Biochemist: The target is ribonuclease T from Actinobacillus pleuropneumoniae serotype 5b: MTEQVTDYNFLKNRFRGYLPVIIDVETAGLNAQTDALLELAAITVKMDENGYLVPDQKCHFHIQPFEGANINPDSLKFNGIDIDNPLRGAVPENIAIPEMFKMVRRAMKEQGCQRAVIVAHNATFDQAFVQAAVKRINAKRDPFHPFAMFDTATLAGFMYGQTVLVKACQMAKIPFDGKQAHSALYDTEKTTELFCAMVNRLKDLGGFPLVSDSESNV

The starting design is a 70-residue minibinder: SEEERMIRAARAAARAAARAGKGLENIPFTFEGKDYYANLVRYKGKYYVIIISSTGFQVIPREIKSLLDN

Predicted structure:
């Protein structure tokens, strides 16, 4: 083959055409099929001019519980969400999800990516709630891969030996205010910083991919 | 102010929705080339307009004198 050098400083190449999208949800319980989705934040990423991963676009929706949703009071105590306060500015899932998808598709076009992939801390939880909402509203033009994910708990366990978000942020030297934790936007912003820090640290340690033909031939 | 003009646009959209027999929740409107959602609500004896951007951020919370009057 002609030796074409793939430039992994372009986001379209770094994750095989996937755009990472950091997501955090707040919910009224642990069961994505029955329990309300109450809050959704999503942040896309881009490469800067030096090939470092940085935040790009973000959305943050307060979400009206779907009709018939279960509301666990302990969950509301944990996250501090007052579902009966209309000043929360909550919108239904059929506004929040399509608007998030529009933002993601725009970012995909700008970065040359063909699919989105969820990034989250303990990502199966967030993915399950988003996918359940997509099914409930019969959302169209879903840009997300149905299975693939980047779990920042797993990545931080590998990189830092820490799986808890605040501990991983400490290892990455990312300031973390425990009083703001468990807000979807704050947690999404911190998870975005953590994901970018881990990807960028790999770049600084030797670039991507770490194993090359020239290294294997030495 | 820009805020007052945006609230007037939201209230105009709300009056149009009411004339069309629609509720005063999640009313789409455009202001200066950008898309928003308006909610006009009553809460604890007071009236409010809440304006949400297309990225979900609340750009206006404002107490108002009535749902459909100025």
């Amino acid at each position: 083959m002609t030796e074409q050098v793939t430039d992994y400083n372009f986001l379209k190449n770094r994750f095989r055409g996937y755009l990472p999208v950091i997501i955090d949800v707040e919910t009224a319980g642990l069961n994505a099929q029955t329990d309300a989705l109450l809050e959704l934040a999503a942040i896309t990423v881009k490469m800067d001019e030096n090939g470092y991963l940085v935040p790009d676009q973000k959305c943050h929706f307060h979400i009206q519980p779907f009709e018939g949703a279960n509301i666990n009071p302990d969950s509301l105590k944990f996250n501090g969400i007052d579902i009966d306060n209309p000043l929360r500015g909550a919108v239904p899932e059929n506004i929040a999800i399509p608007e998030m998808f529009k933002m993601v598709r725009r970012a995909m076009k700008e970065q040359g990516c063909q699919r989105a992939v969820i990034v989250a801390h303990n990502a199966t939880f967030d993915q399950a709630f988003v996918q359940a909402a997509v099914k409930r509203i019969n959302a169209k033009r879903d840009p997300f891969h149905p299975f693939a994910m980047f779990d920042t708990a797993t990545l931080a366990g590998f990189m830092y030996g820490q799986t808890v978000l605040v501990k991983a942020c400490q290892m990455a030297k990312i300031p973390f205010d425990g009083k703001q934790a468990h807000s979807a936007l704050y947690d999404t912003e911190k998870t975005t910083e953590l994901f970018c820090a881990m990807v960028n640290r790999l770049k600084d340690l030797g670039g991507f991919p770490l194993v090359s033909d020239s290294e294997s031939n030495v | 102010s820009e805020e007052e003009r945006m609230i007037r646009a939201a209230r105009a959209a709300a009056r149009a929705a009411a004339r069309a027999g629609k509720g005063l929740e999640n009313i789409p409107f455009t202001f200066e080339g950008k898309d928003y959602y308006a909610n006009l609500v009553r809460y604890k004896g007071k009236y409010y307009v809440i304006i949400i951007s297309s990225t979900g951020f609340q750009v206006i919370p404002r107490e108002i004198k009535s749902l459909l009057d100025n």

Where does it sit?

Structural biologist: All structures and outcomes here are computed, not measured. The binder's sheet covers the target's Asn85 to Glu99 stretch, with binder Tyr43, Tyr48 and Ile50 around target Leu87. A binder loop carrying Thr55 and Phe57 meets the target strand at Lys58 to His60. Each mutant is built on and compared with the reference, the best design so far.

Biochemist: What happens with valine 41 to tryptophan and threonine 55 to glutamate?

Structural biologist: Predicted binding is greatly reduced. Both positions keep their contacts, but binder Tyr43 loses target Asn85 and Leu87, and binder Phe57 loses target Leu185. Added bulk or charge may disturb the fit, though neither substitution is isolated.

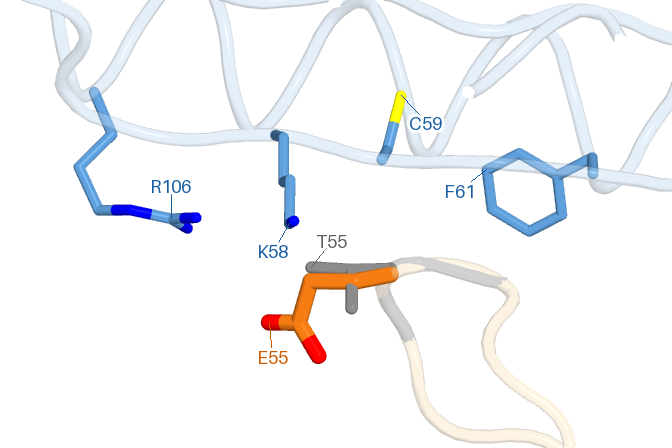
Threonine 55 to glutamate, with the old side chain gray, the new one orange, and target Lys58, Cys59, Phe61 and Arg106 blue. These views use one predicted model apiece and draw its polar contacts as dashes; only those that persist from model to model count as bonds in the text.

Biochemist: And asparagine 26 to serine with threonine 55 to asparagine?

Structural biologist: This mutant is predicted to bind better and becomes the reference. Binder Ser26 only grazes target Pro92 and Ile95, where asparagine rested, while binder Asn55 keeps the backbone hydrogen bond to target His60. Binder Asn39 gains a hydrogen bond to the target's Ala90 backbone, which may contribute.

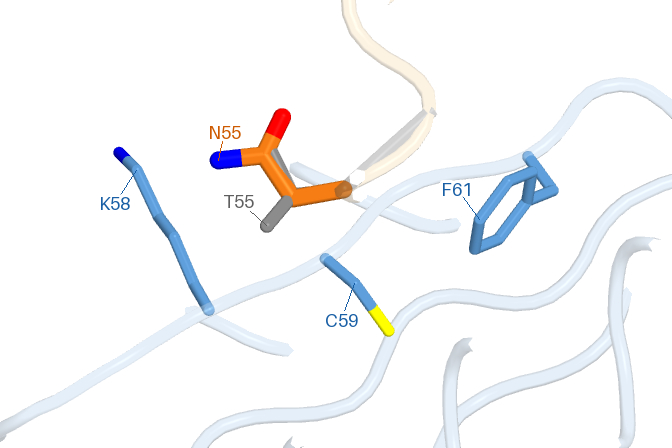
Threonine 55 to asparagine, beside target Lys58, Cys59 and Phe61.

Biochemist: Isoleucine 60 to valine?

Structural biologist: Predicted binding is essentially unchanged, so the reference stays. Neither side chain steadily touches the target, although binder Gln58 loses its hydrogen bond to target Arg88.

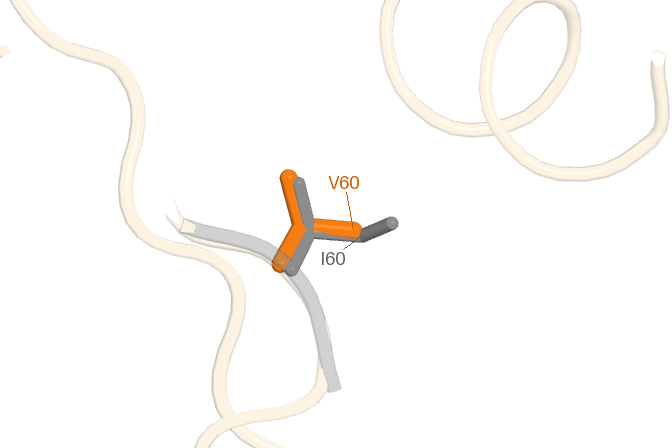
Isoleucine 60 to valine, with no target residue close enough to draw.

Biochemist: What about asparagine 39 to serine with phenylalanine 57 to glutamate?

Structural biologist: It is predicted to bind about as well. The bond to target Ala90 disappears, and glutamate merely brushes target His60, where the ring lay against Lys58, Cys59, His60 and Leu185. The contacts don't explain this tolerance.

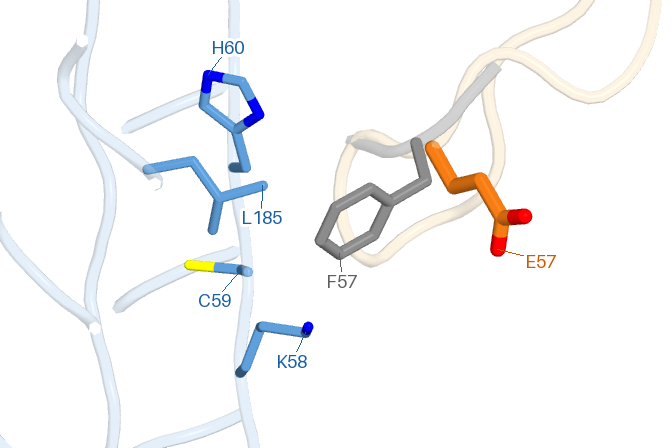
Phenylalanine 57 to glutamate, near target Lys58, Cys59, His60 and Leu185.

Biochemist: Serine 54 to asparagine and glutamine 58 to asparagine?

Structural biologist: Predicted binding holds level. Binder position 54 still skims the surface, and the shorter amide at 58 bonds to the target backbone at Arg88 but no longer Leu87. Binder Pro61 now touches that leucine, perhaps compensating.

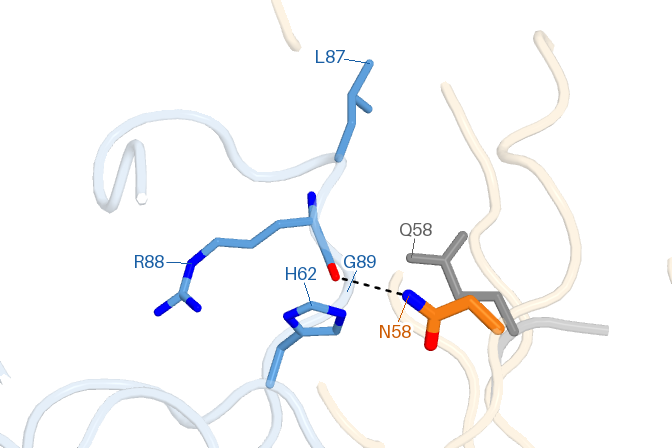
Glutamine 58 to asparagine, with target His62, Leu87, Arg88 and Gly89.

Biochemist: Lysine 22 to glutamate with glutamate 25 to asparagine?

Structural biologist: Predicted binding is about the same. Neither position had a steady contact before. Binder Asn25 now hydrogen-bonds to target Gln64 and binder Ser26 meets target Val91, without evident benefit.

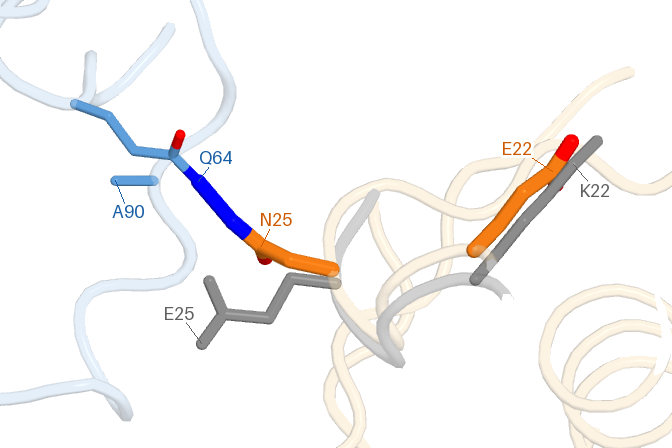
Lysine 22 to glutamate and glutamate 25 to asparagine, with target Gln64 and Ala90.

Biochemist: How do serine 26 to tryptophan and tyrosine 43 to methionine fare?

Structural biologist: They are predicted to weaken binding. Tryptophan spreads over target Gly89 to Pro92 and Ile95 and bonds to the Ala90 backbone, while methionine gives up target Asn85. Binder Asn39, Val41 and Ile52 lose their earlier contacts, so the large ring may gain its place at their expense.

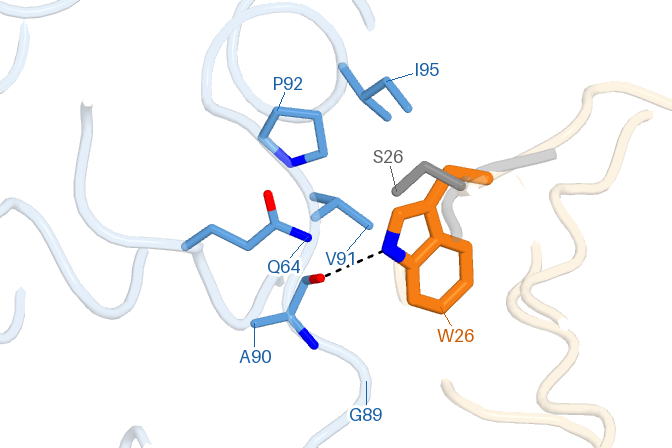
Serine 26 to tryptophan, among target Gln64, Gly89 to Pro92, and Ile95.

Biochemist: And tyrosine 43 to asparagine alone?

Structural biologist: That leaves predicted binding roughly unchanged. Like methionine, asparagine keeps target Pro86 and Leu87 and loses Asn85, suggesting that the aromatic ring is dispensable.

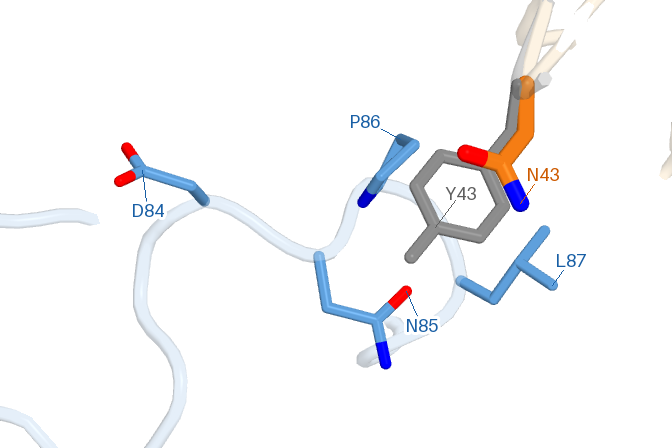
Tyrosine 43 to asparagine, beside target Asp84 to Leu87.

Biochemist: Serine 26 back to asparagine, with asparagine 39 to serine?

Structural biologist: There is no clear change in predicted binding. Binder Asn26 regains target Ile95, while binder positions 39 and 58 lose their hydrogen bonds to the target backbone. Those bonds appear not to be essential.

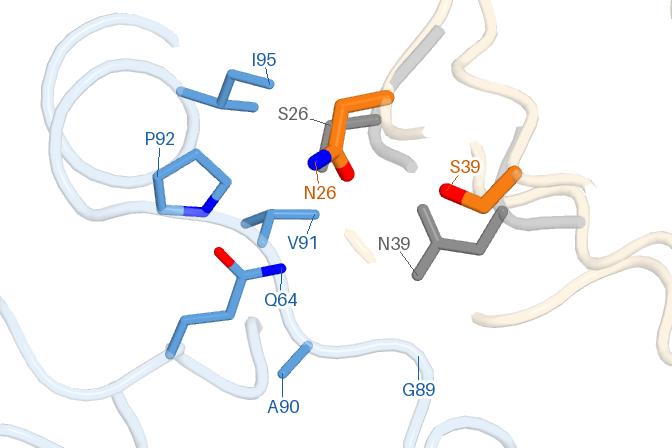
Serine 26 to asparagine and asparagine 39 to serine, near target Gly89 to Pro92 and Ile95.

Biochemist: Tyrosine 43 to methionine with phenylalanine 57 to tryptophan?

Structural biologist: This mutant is predicted to bind far worse. Methionine again loses target Asn85, and tryptophan trades phenylalanine's contacts for a glancing touch on target His60. Similar losses were tolerated earlier, so methionine itself or tryptophan's bulk may be responsible.

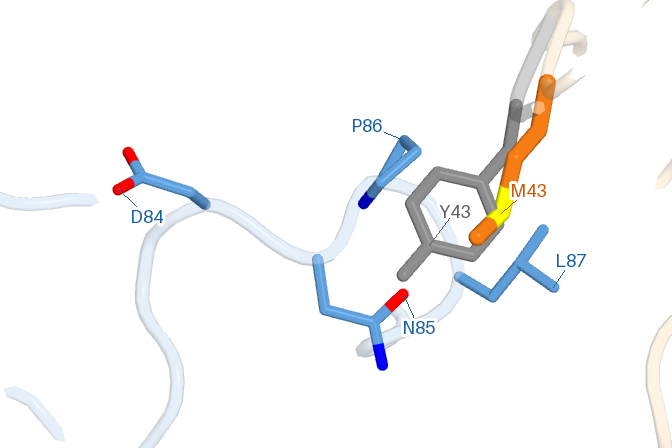
Tyrosine 43 to methionine, beside target Asp84 to Leu87.

Biochemist: Serine 54 to threonine and arginine 62 to lysine?

Structural biologist: Predicted binding is improved, making this the reference. Serine only skimmed target Phe61 and Glu99, whereas threonine settles against Glu99, plausibly through its extra methyl group. Binder position 62 has no steady contact either way, but its share cannot be separated.

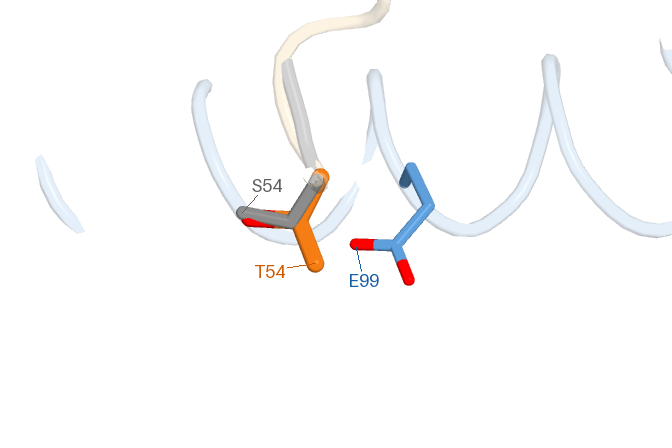
Serine 54 to threonine, next to target Glu99.

Biochemist: What does asparagine 55 to glutamine do?

Structural biologist: It is predicted to weaken binding. The residue loses target Cys59 and the backbone hydrogen bond with His60, while binder Gly56 pairs with target Lys58 instead. Binder Gln58 also loses its hydrogen bonds. One extra methylene seems to shift the loop along the target strand.

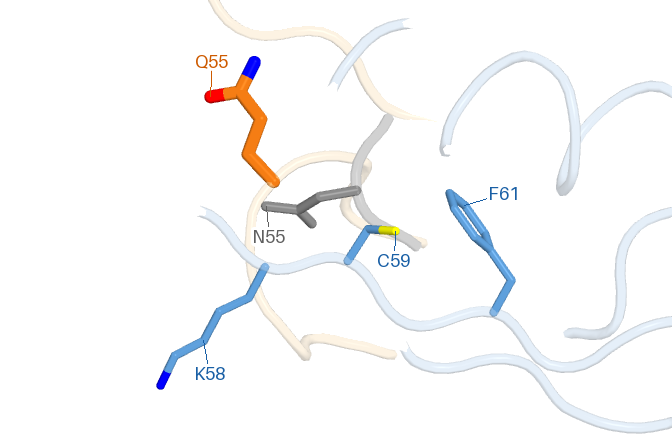
Asparagine 55 to glutamine, with target Lys58, Cys59 and Phe61.

Biochemist: And asparagine 55 to serine?

Structural biologist: Predicted binding is effectively unchanged. Serine preserves both the contact with target Cys59 and the His60 bond, which uses main-chain atoms that different residues can supply.

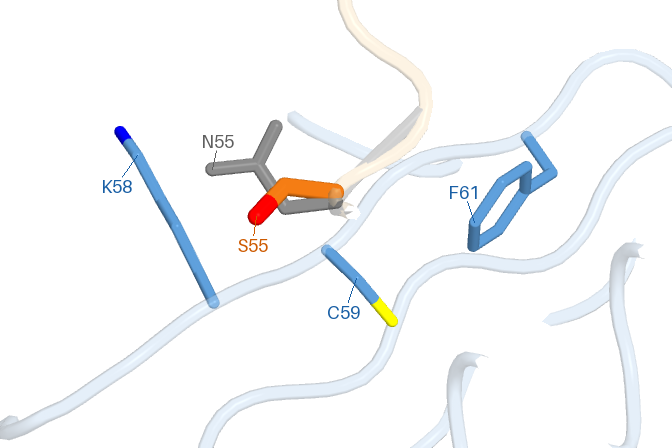
Asparagine 55 to serine, with target Lys58, Cys59 and Phe61.

Biochemist: Proline 61 to glutamine?

Structural biologist: This is predicted to strengthen binding slightly, and the mutant becomes the reference. Proline had no steady contact, whereas glutamine reaches target Leu87, and binder Ile50 gains target Gly89. The longer side chain may help cover the leucine.

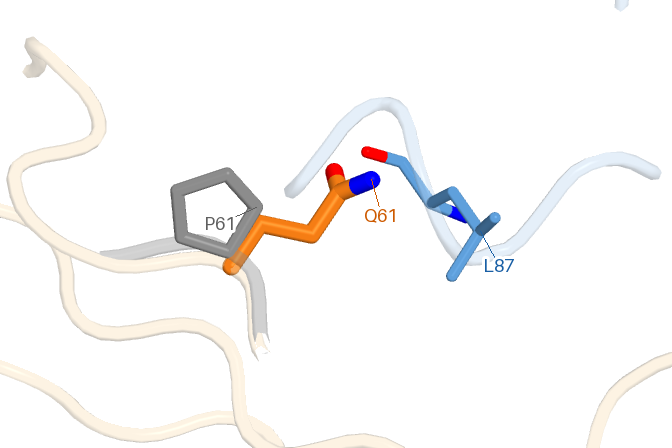
Proline 61 to glutamine, beside target Leu87.

Biochemist: Tyrosine 37 to methionine with phenylalanine 57 to aspartate?

Structural biologist: Predicted binding is sharply reduced. Methionine keeps target Ile95 but loses tyrosine's packing and hydrogen bond with Glu99. Aspartate retains only a faint contact with target His60. Since a mutant with glutamate at 57 was tolerated, suspicion falls more on losing the tyrosine.

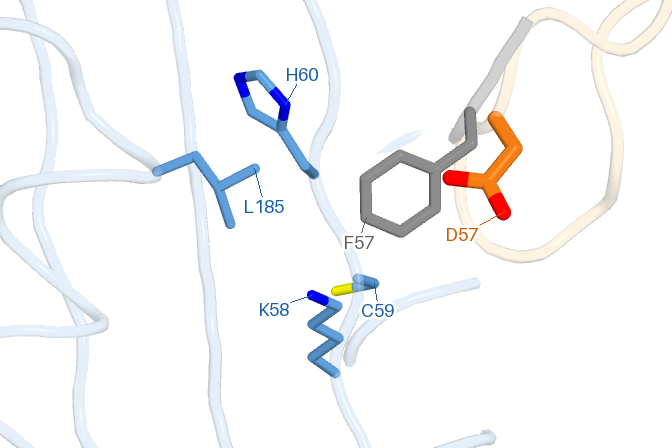
Phenylalanine 57 to aspartate, near target Lys58, Cys59, His60 and Leu185.

Biochemist: Tyrosine 37 to methionine with isoleucine 52 to tryptophan?

Structural biologist: The pair is predicted to bind much worse. Methionine again loses target Glu99. Tryptophan stays on target Gly89, but binder Asn39, Tyr43 and Ile50 shed contacts. This also implicates the missing tyrosine, although crowding could contribute.

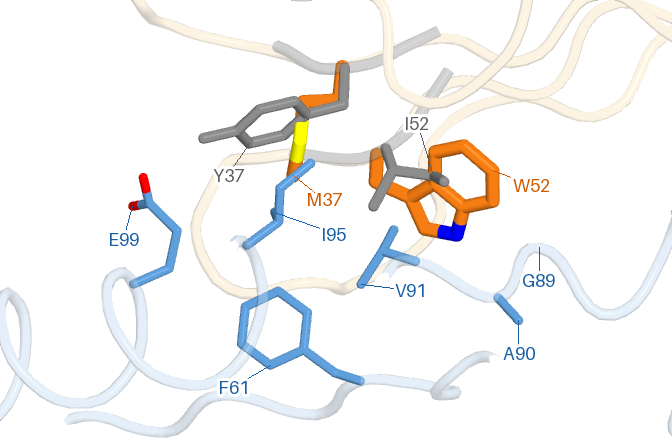
Tyrosine 37 to methionine and isoleucine 52 to tryptophan, with target Phe61, Gly89, Ile95 and Glu99.

Biochemist: Asparagine 55 to leucine?

Structural biologist: Predicted binding stays about level. Leucine keeps target Cys59 and the His60 backbone bond and adds target Met103, perhaps offset by binder Phe57 losing target Leu185.

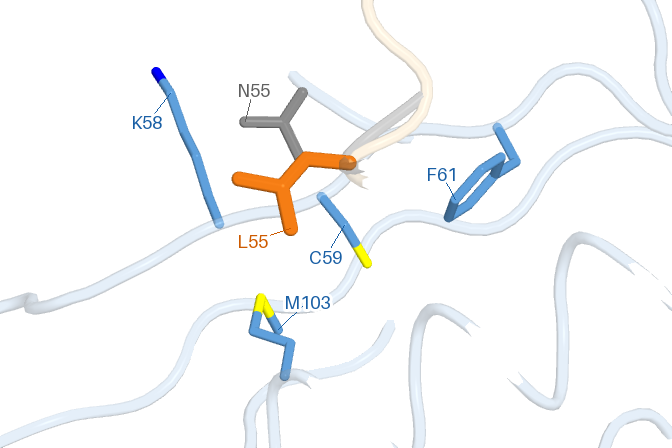
Asparagine 55 to leucine, with target Lys58, Cys59, Phe61 and Met103.

Biochemist: Which design is best overall?

Structural biologist: The one carrying Ser26, Thr54, Asn55, Gln61 and Lys62, which is predicted to bind far better than the start and has a confidently modelled interface: SEEERMIRAARAAARAAARAGKGLESIPFTFEGKDYYANLVRYKGKYYVIIISTNGFQVIQKEIKSLLDN

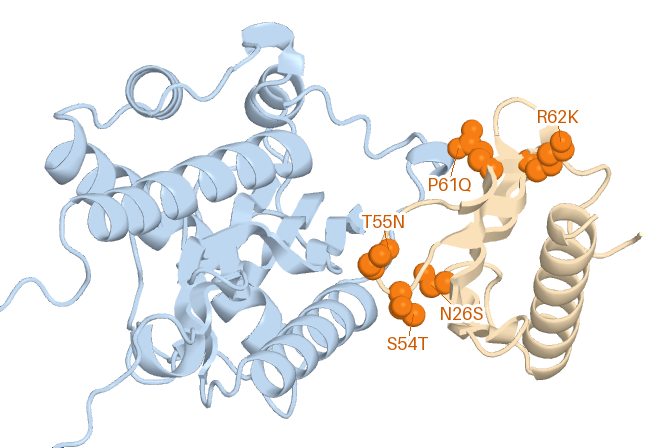
The final complex, with the target pale blue, the binder pale orange and side chains that differ from the start as orange spheres.

Biochemist: So what does this target want from a binder?

Structural biologist: The predictions favor tyrosine at binder position 37, offering a ring to target Ile95 and a hydrogen bond to Glu99, with threonine at binder position 54 alongside, though both inferences rest on paired substitutions. They favor covering target Pro86, Leu87 and Gly89 with the binder's largely hydrophobic Val41, Tyr43, Tyr48, Ile50 and Ile52, edged by Gln61. Asparagine also serves at 43.

Binder position 55 does best when its backbone stays paired with target His60, as it does with asparagine, serine or leucine but not glutamine. Phenylalanine suits binder position 57 without appearing essential. The predictions disfavor every mutant with methionine at binder position 37 or 43, or tryptophan at 26, 41, 52 or 57, although none of these appears alone. Extra bulk or new contacts do not by themselves improve predicted binding.